Interviewer: The target is a Bro-N domain-containing protein from unclassified Ferrovum: MSNIIPFNFESHSIRVCLDETDAPWFNAKDVCGVLGYSNARKSVADHVDPEDVTKRDTLTEGGIQPTNHINESGLYALILGSNQPNAKKFKRWVNHDSTRSEGKSKTGRKSGPRT

The starting minibinder is: QSEKKEKALEKYLQPLGKNIKEFLKARKELEKEGAEEAEEIFEILTEGFREYAKEDRKRYREALEALR

The two are predicted to dock like this:
């Protein structure tokens, strides 16, 4: 059985548990409740890649049931809250960390619209 | 062991909660502006979240490795 660790935020409690590699998984319904999204299943299906979602046993009003949990990448995908390109690109950037700028420009300030 | 893992997780989650709060606050302020300007500010916030998430995750993993 996994430990459920409450993460309190905005008068809500987000249930967090650790998988076998000690990676945190966040209860998707709790996250959606904090963010004000009305349909957790739809929001996860629309914004979160399948590899960032898993079912984990959770105590509910109807007993212990498998419920959707999302990892860190899925969490940020829901935080951004839409089909906007930035939400999907943000998740990709978190997972890859390979898109570093290697520019050796000698000019000054960086203030690109993409940042 | 379990107690130390919970402490490490708590340290990781604390900045994450702060980032979510900042995002929701910024989003609420952006509702008053035009969609064009909102998208630019949104992109800046996303970039900031990306860097924070990488650093926080790295620190969490390092703390777990130190427990071994």
């Amino acid at each position: 059985m996994s430990n459920i660790i409450p993460f309190n935020f905005e008068s809500h409690s987000i249930r967090v548990c650790l998988d076998e590699t000690d990676a945190p998984w966040f209860n998707a319904k709790d996250v959606c409740g904090v963010l004000g999204y009305s349909n957790a299943r739809k929001s996860v299906a629309d914004h979160v890649d399948p590899e960032d979602v898993t079912k984990r046993d959770t105590l509910t009003e109807g007993g212990i049931q498998p419920t959707n949990h999302i990892n860190e990448s899925g969490l940020y995908a829901l935080i951004l809250g839409s089909n906007q390109p930035n939400a999907k690109k943000f998740k990709r950037w978190v997972n890859h960390d390979s898109t570093r700028s290697e520019g050796k420009s000698k000019t000054g300030r960086k203030s690109g619209p993409r940042t | 062991q379990s107690e130390k893992k919970e402490k490490a997780l708590e340290k990781y989650l604390q900045p994450l909660g702060k980032n979510i709060k900042e995002f929701l606050k910024a989003r609420k302020e952006l509702e008053k502006e035009g969609a064009e300007e909102a998208e630019e500010i949104f992109e800046i916030l996303t970039e900031g979240f990306r860097e924070y998430a990488k650093e926080d995750r790295k620190r969490y993993r390092e703390a777990l490795e130190a427990l071994r």

Designer: All structures and binding effects here are computed predictions that await experimental testing.

Interviewer: What does E33L+Y52A do to the binder?

Designer: Neither E33, in the loop, nor Y52, in helix 2, has a lasting target contact. The predicted effect is positive, and this design becomes the baseline for comparison. The new residues also lack stable contacts, while the binder shifts and its L16 eases off target F26. The contacts don't explain the gain.

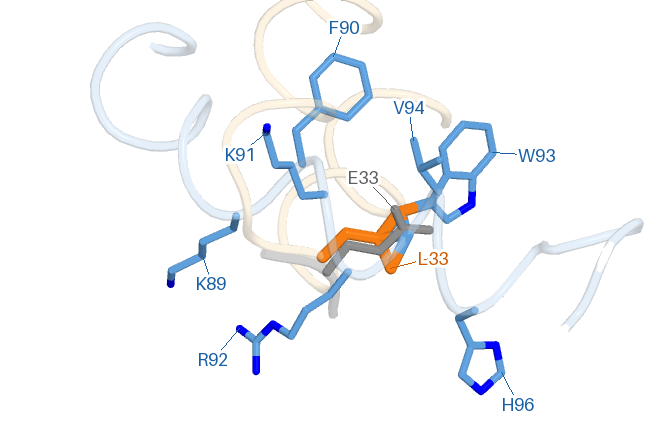
E33L, with the old side chain gray, the new one orange, and target residues including K89, F90 and W93 blue. The close-ups each come from a single predicted structure, whose polar contacts are dashed; the description keeps to bonds found in a majority of the models.

Interviewer: What about K32E+A35V+Y60H?

Designer: K32 in helix 1 has no regular partner. In helix 2, A35 grazes target K89, and Y60 hydrogen-bonds to the backbone of target D22. The calculation strongly disfavors the design, so the baseline stays. No reliable binding arrangement emerges. Histidine may be too short for tyrosine's hydrogen bond, but any of the three could be responsible.

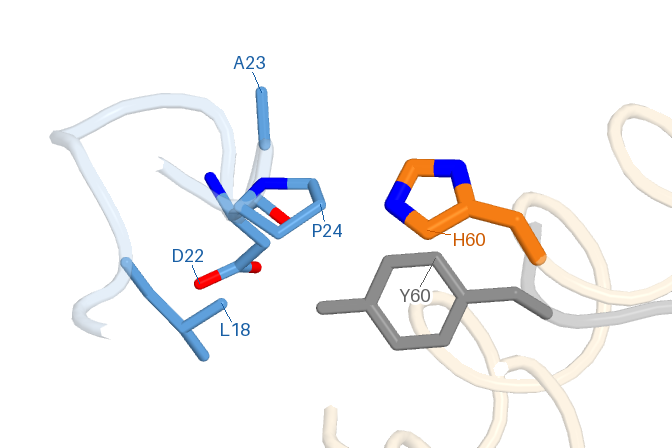
Y60H beside target L18, D22, A23 and P24.

Interviewer: How does L16F+A38G fare?

Designer: L16 in helix 1 brushes target F26, L75 and Y76, while A38 in helix 2 rests against target F90. The modelled interface deteriorates sharply, and the pair is dropped. The binder's placement becomes uncertain. Phenylalanine might crowd its neighbours, or glycine might loosen the helix.

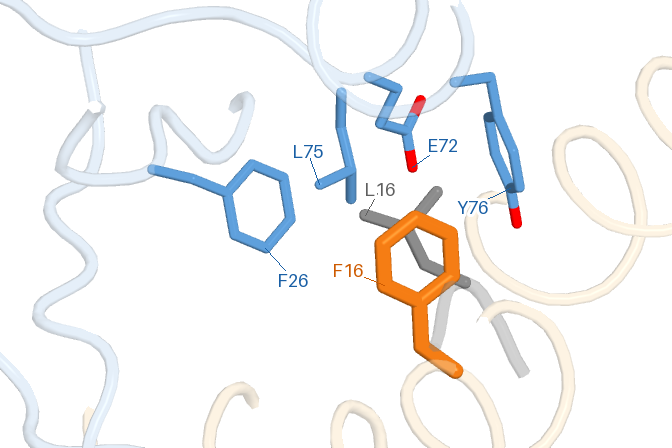
L16F with target F26, E72, L75 and Y76.

Interviewer: And F23M+G34A?

Designer: F23 in helix 1 lies against target I79 and L80, and G34 in the loop has no persistent contact. The predicted effect is negative, so neither mutation stays. M23 meets target Y76 and I79, while binder F49 loses both as the binder moves. The ring may fit this hydrophobic patch better than a flexible chain.

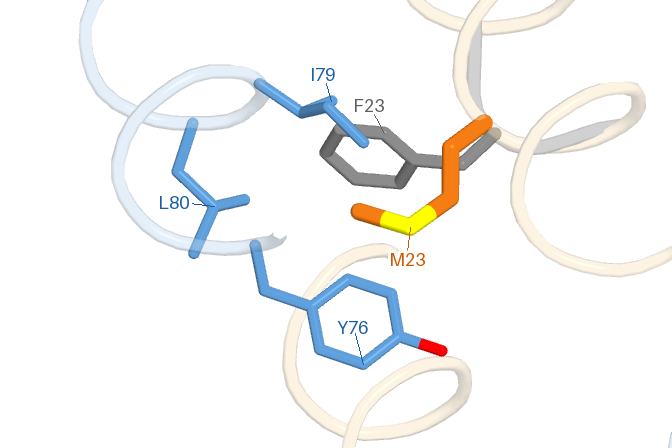
F23M near target Y76, I79 and L80.

Interviewer: What happens with K21N+A38V+F49G?

Designer: K21 in helix 1 contacts target F9 and E10. In helix 2, A38 meets target F90, and F49 covers target Y76 and I79. This design is disfavored by the calculation and set aside. N21 adds a hydrogen bond to target E10, V38 moves to target A87, and the G49 backbone bonds to target Y76. Those bonds may not repay the packing lost at 49.

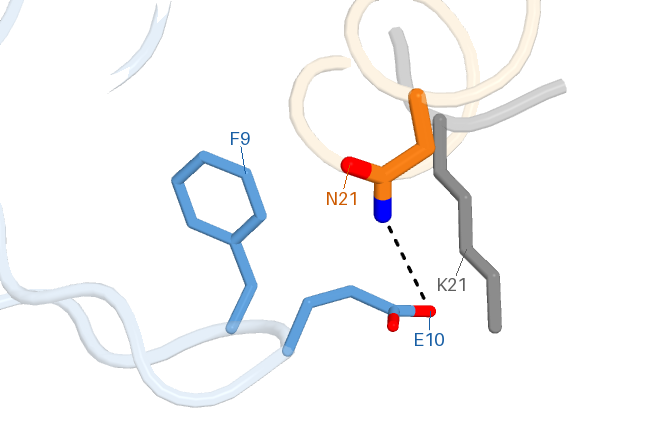
K21N beside target F9 and E10.

Interviewer: What of L33D+A38Q?

Designer: L33 has no stable partner, and A38 sits against target F90. The predicted effect is neutral, leaving the baseline in place. D33 stays free and Q38 skims target N86, while binder R27 and F42 gain target Q84 and N86, respectively. Neither mutated position seems to need a hydrophobic side chain.

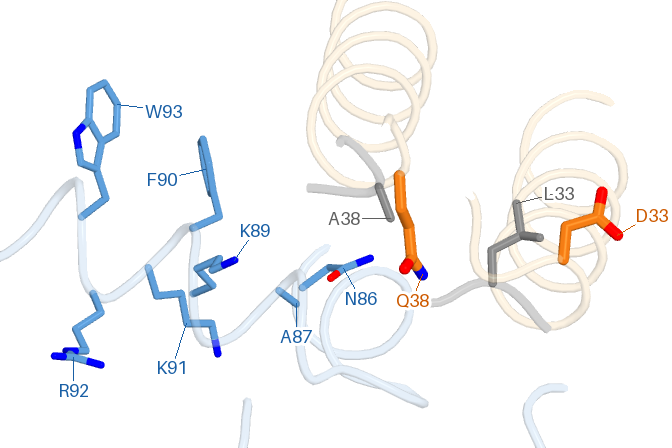
L33D+A38Q with target residues including N86, A87 and F90.

Interviewer: How about A53M+L64M?

Designer: Both lie in helix 2, A53 against target Y76 and L64 against target D22. The modelled interface improves, and both mutations enter the baseline. M53 reaches target E72 as well as Y76, M64 retains the old contact, and binder L16 regains target F26. Methionine plausibly fills space that alanine leaves empty, though its contribution isn't isolated.

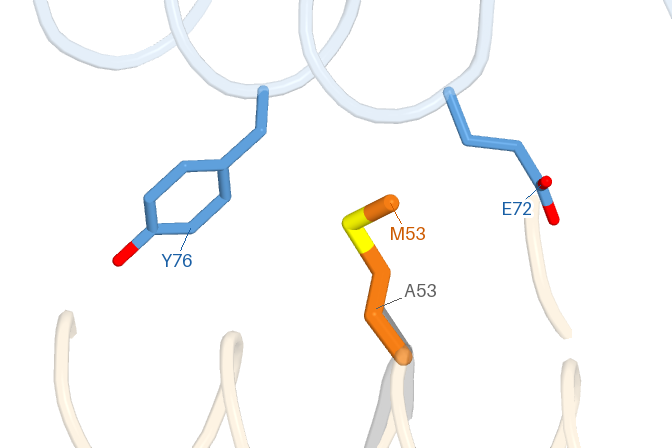
A53M beside target E72 and Y76.

Interviewer: What does F42E do alone?

Designer: F42 in helix 2 leans on target F90. The mutation is favored by the calculation and carried forward. E42 only grazes target Q84, but in the shifted binder, I20 reaches target F7 and R27 hydrogen-bonds to the backbone of target L80. Removing the ring may let helix 1 settle more closely.

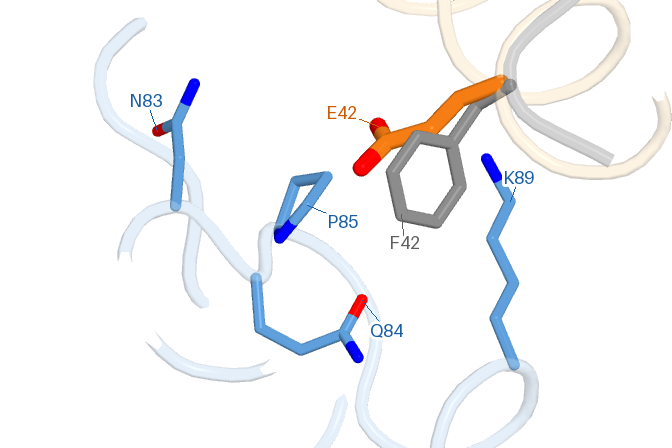
F42E near target N83, Q84, P85 and K89.

Interviewer: And L9Y+F49L+R61M?

Designer: L9 in helix 1 touches target I5, V16 and L18. In helix 2, F49 covers target Y76, I79 and L80, while R61 has no lasting partner. The predicted effect is positive, giving a new baseline. Y9 keeps leucine's contacts, adds target I4 and hydrogen-bonds to the backbone of target I5. L49 retains only target Y76, and M61 settles on target D22 and A23. Tyrosine seems suited to a strand offering both hydrophobic side chains and exposed backbone, but the credit may be shared.

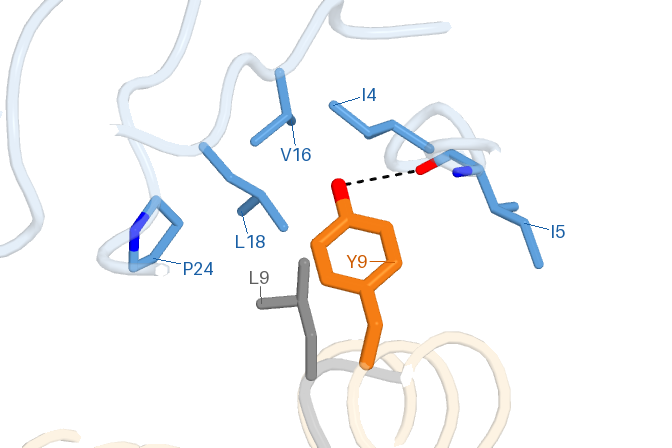
L9Y with target I4, I5, V16, L18 and P24.

Interviewer: Where does Y12F+R27E lead?

Designer: Both are in helix 1. Y12 contacts target P24 and F26 and hydrogen-bonds to target E72. R27 bonds to target S82 and the backbone of target I79 and L80. The predicted effect is strongly negative, and the baseline holds. The complex has no dependable geometry. Phenylalanine lacks the hydroxyl and glutamate cannot donate arginine's hydrogen bonds, so either loss could matter.

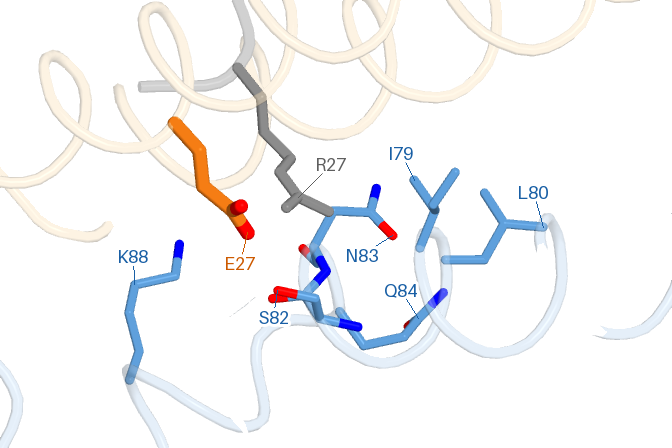
R27E near target residues including I79, L80 and S82.

Interviewer: What about G48E?

Designer: G48 in helix 2 makes no sustained target contact. The modelled interface deteriorates greatly, so glycine stays. E48 finds no partner either, yet binder Y9 loses target L18 and its bond to target I5, and binder F23 loses target L80. Direct contacts don't explain this; perhaps glutamate disturbs how the binder's helices fit together.

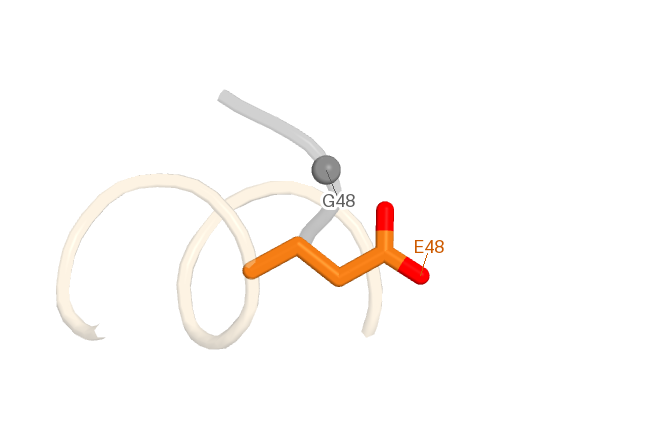
G48E, with no target residue close enough to be drawn.

Interviewer: How does S2L+M64N compare?

Designer: Binder S2, early in helix 1, brushes the target's own S2, and M64 rests on target D22. The calculation heavily disfavors the pair, which is discarded. The binder cannot be placed reliably. Short, polar asparagine may lose packing that longer side chains provide at 64, though S2L could contribute.

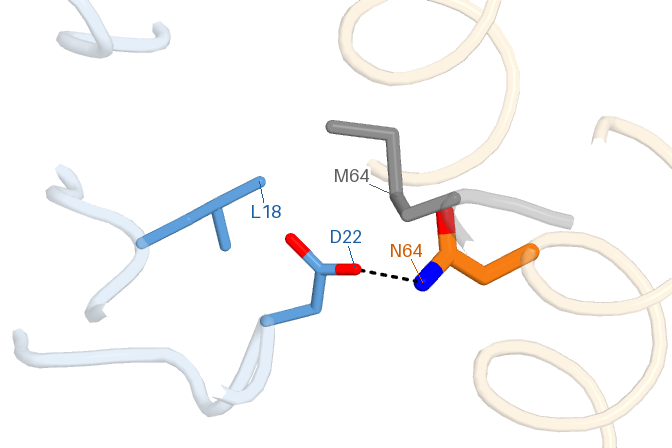
M64N beside target L18 and D22.

Interviewer: And L13A?

Designer: L13 in helix 1 contacts target F7. The predicted effect is negligible, so the baseline is unchanged. A13 still reaches that ring, while binder Y9 moves its backbone partner from target I5 to P6 and loses target L18. Leucine's bulk appears dispensable here.

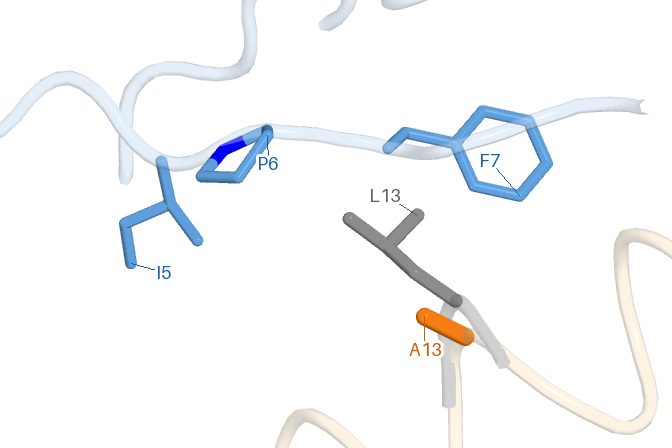
L13A with target I5, P6 and F7.

Interviewer: What does L24Q+M61R+R68Q bring?

Designer: L24 in helix 1 rests on target F9, and M61 in helix 2 on target D22 and A23. At the binder's end, R68 bonds to the backbone of target T21 and forms a salt bridge with target D22. The predicted effect is severely negative, and none is kept. No trustworthy binding arrangement remains. Making two hydrophobic contacts polar while removing a charge pair may cost too much, though the losses can't be separated.

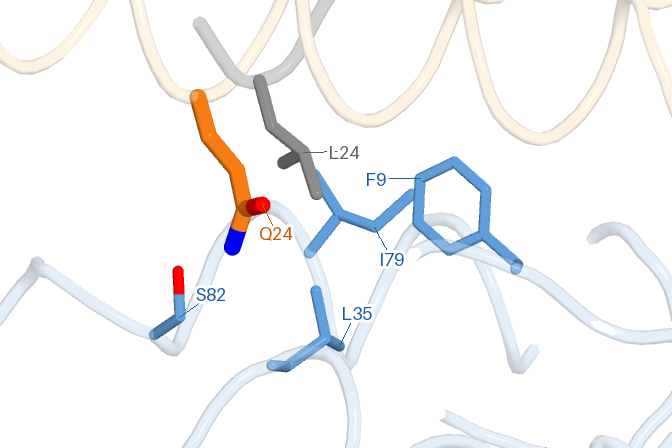
L24Q near target F9, L35, I79 and S82.

Interviewer: What comes of E6R+L13A+P15N+T46A?

Designer: In helix 1, E6 touches target I5, L13 touches target F7, and P15 has no regular partner. T46 in helix 2 meets target L80 and bonds through its backbone to target Y76. The modelled interface improves, and all four join the baseline. R6 and N15 lack stable contacts, A13 skims target F7, and A46 preserves both of threonine's interactions. Binder Y9 now bonds to target P6, and binder M61 gains target T21. Replacing proline and threonine may steady the helices, but their effects aren't separated.

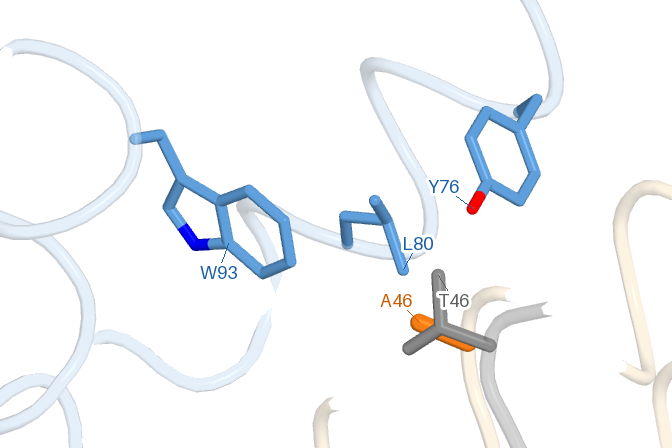
T46A with target Y76, L80 and W93.

Interviewer: How about Y12Q+A35H+E39K+L49F?

Designer: Y12 lies against target P24 and hydrogen-bonds to target E72. In helix 2, A35 grazes target K88 and K89, E39 has no lasting partner, and L49 meets target Y76. The design is strongly disfavored by the calculation, so the baseline stands. Q12 keeps the hydrogen bond but loses the ring's packing. H35 has no stable contact, K39 brushes target F90, and F49 adds target I79. A hydrogen bond alone may not suffice at 12, although the other mutations could share the blame.

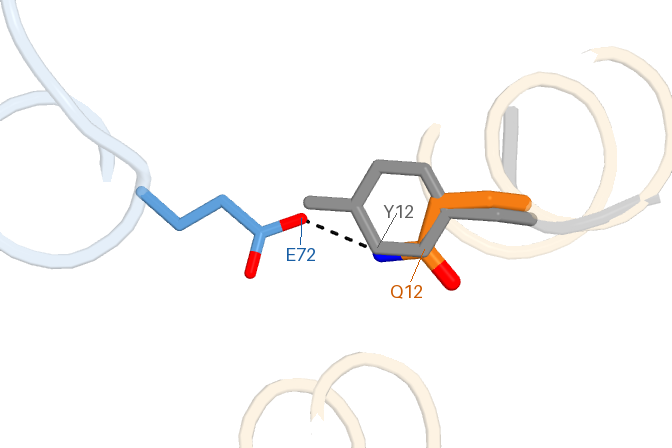
Y12Q beside target E72.

Interviewer: And Y60M+M64K?

Designer: Both sit in helix 2 against target D22, and Y60 also hydrogen-bonds to its backbone. The modelled interface deteriorates badly, and the pair is left out. M60 only skims target D22 and P24. K64 keeps its contact and adds a salt bridge to target D22, while binder M61 loses target T21 and A23. The new charge pair apparently cannot replace the lost hydrogen bond and packing.

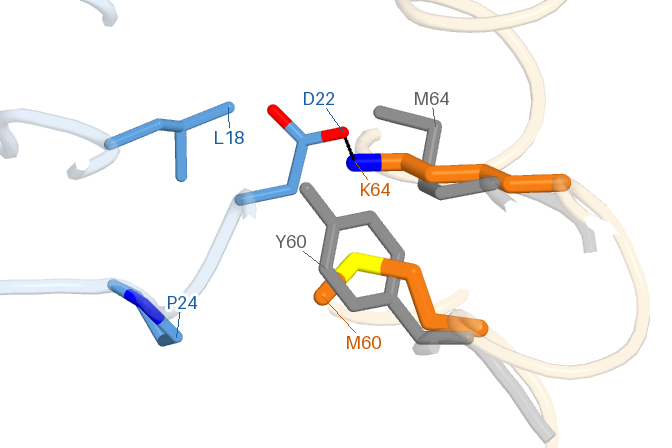
Y60M+M64K near target L18, D22 and P24.

Interviewer: Which design comes out best overall?

Designer: The baseline completed by E6R+L13A+P15N+T46A, which also carries L9Y+E33L+F42E+F49L+Y52A+A53M+R61M+M64 in place of the original leucine. It is predicted to be far better than the start, with a confidently modelled interface. Its sequence is: QSEKKRKAYEKYAQNLGKNIKEFLKARKELEKLGAEEAEEIEEILAEGLREAMKEDRKRYMEAMEALR

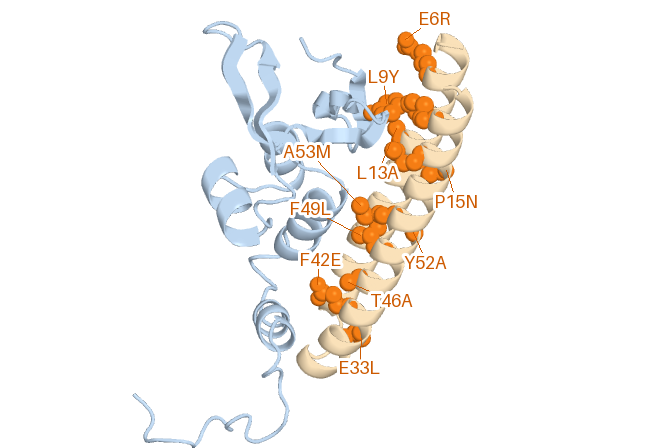
The final complex, with the target pale blue, the binder pale orange, and side chains that differ from the start as orange spheres.

Interviewer: So what does this target want from a binder?

Designer: The predictions favor broad hydrophobic packing secured by hydrogen bonds. In binder helix 1, L16, I20, F23 and L24 cover target F7, F9, F26, I79 and L80. Tyrosines at 9 and 12 combine ring packing with bonds to the target's strand backbone and E72, while arginine at 27 donates bonds around target I79 to S82.

In helix 2, the favored set is alanine at 46, leucine at 49 and methionine at 53 around target Y76, with R57 pairing with target E72. Binder Y60, M61 and M64 enclose target D22 through packing and a backbone hydrogen bond.

The calculations prefer glutamate to phenylalanine at 42 and argue against glutamate at 48. They also discourage removing the tyrosines at 12 and 60, reversing the charge at 27, or making 24, 61 and 64 polar, though those warnings come from combined mutations.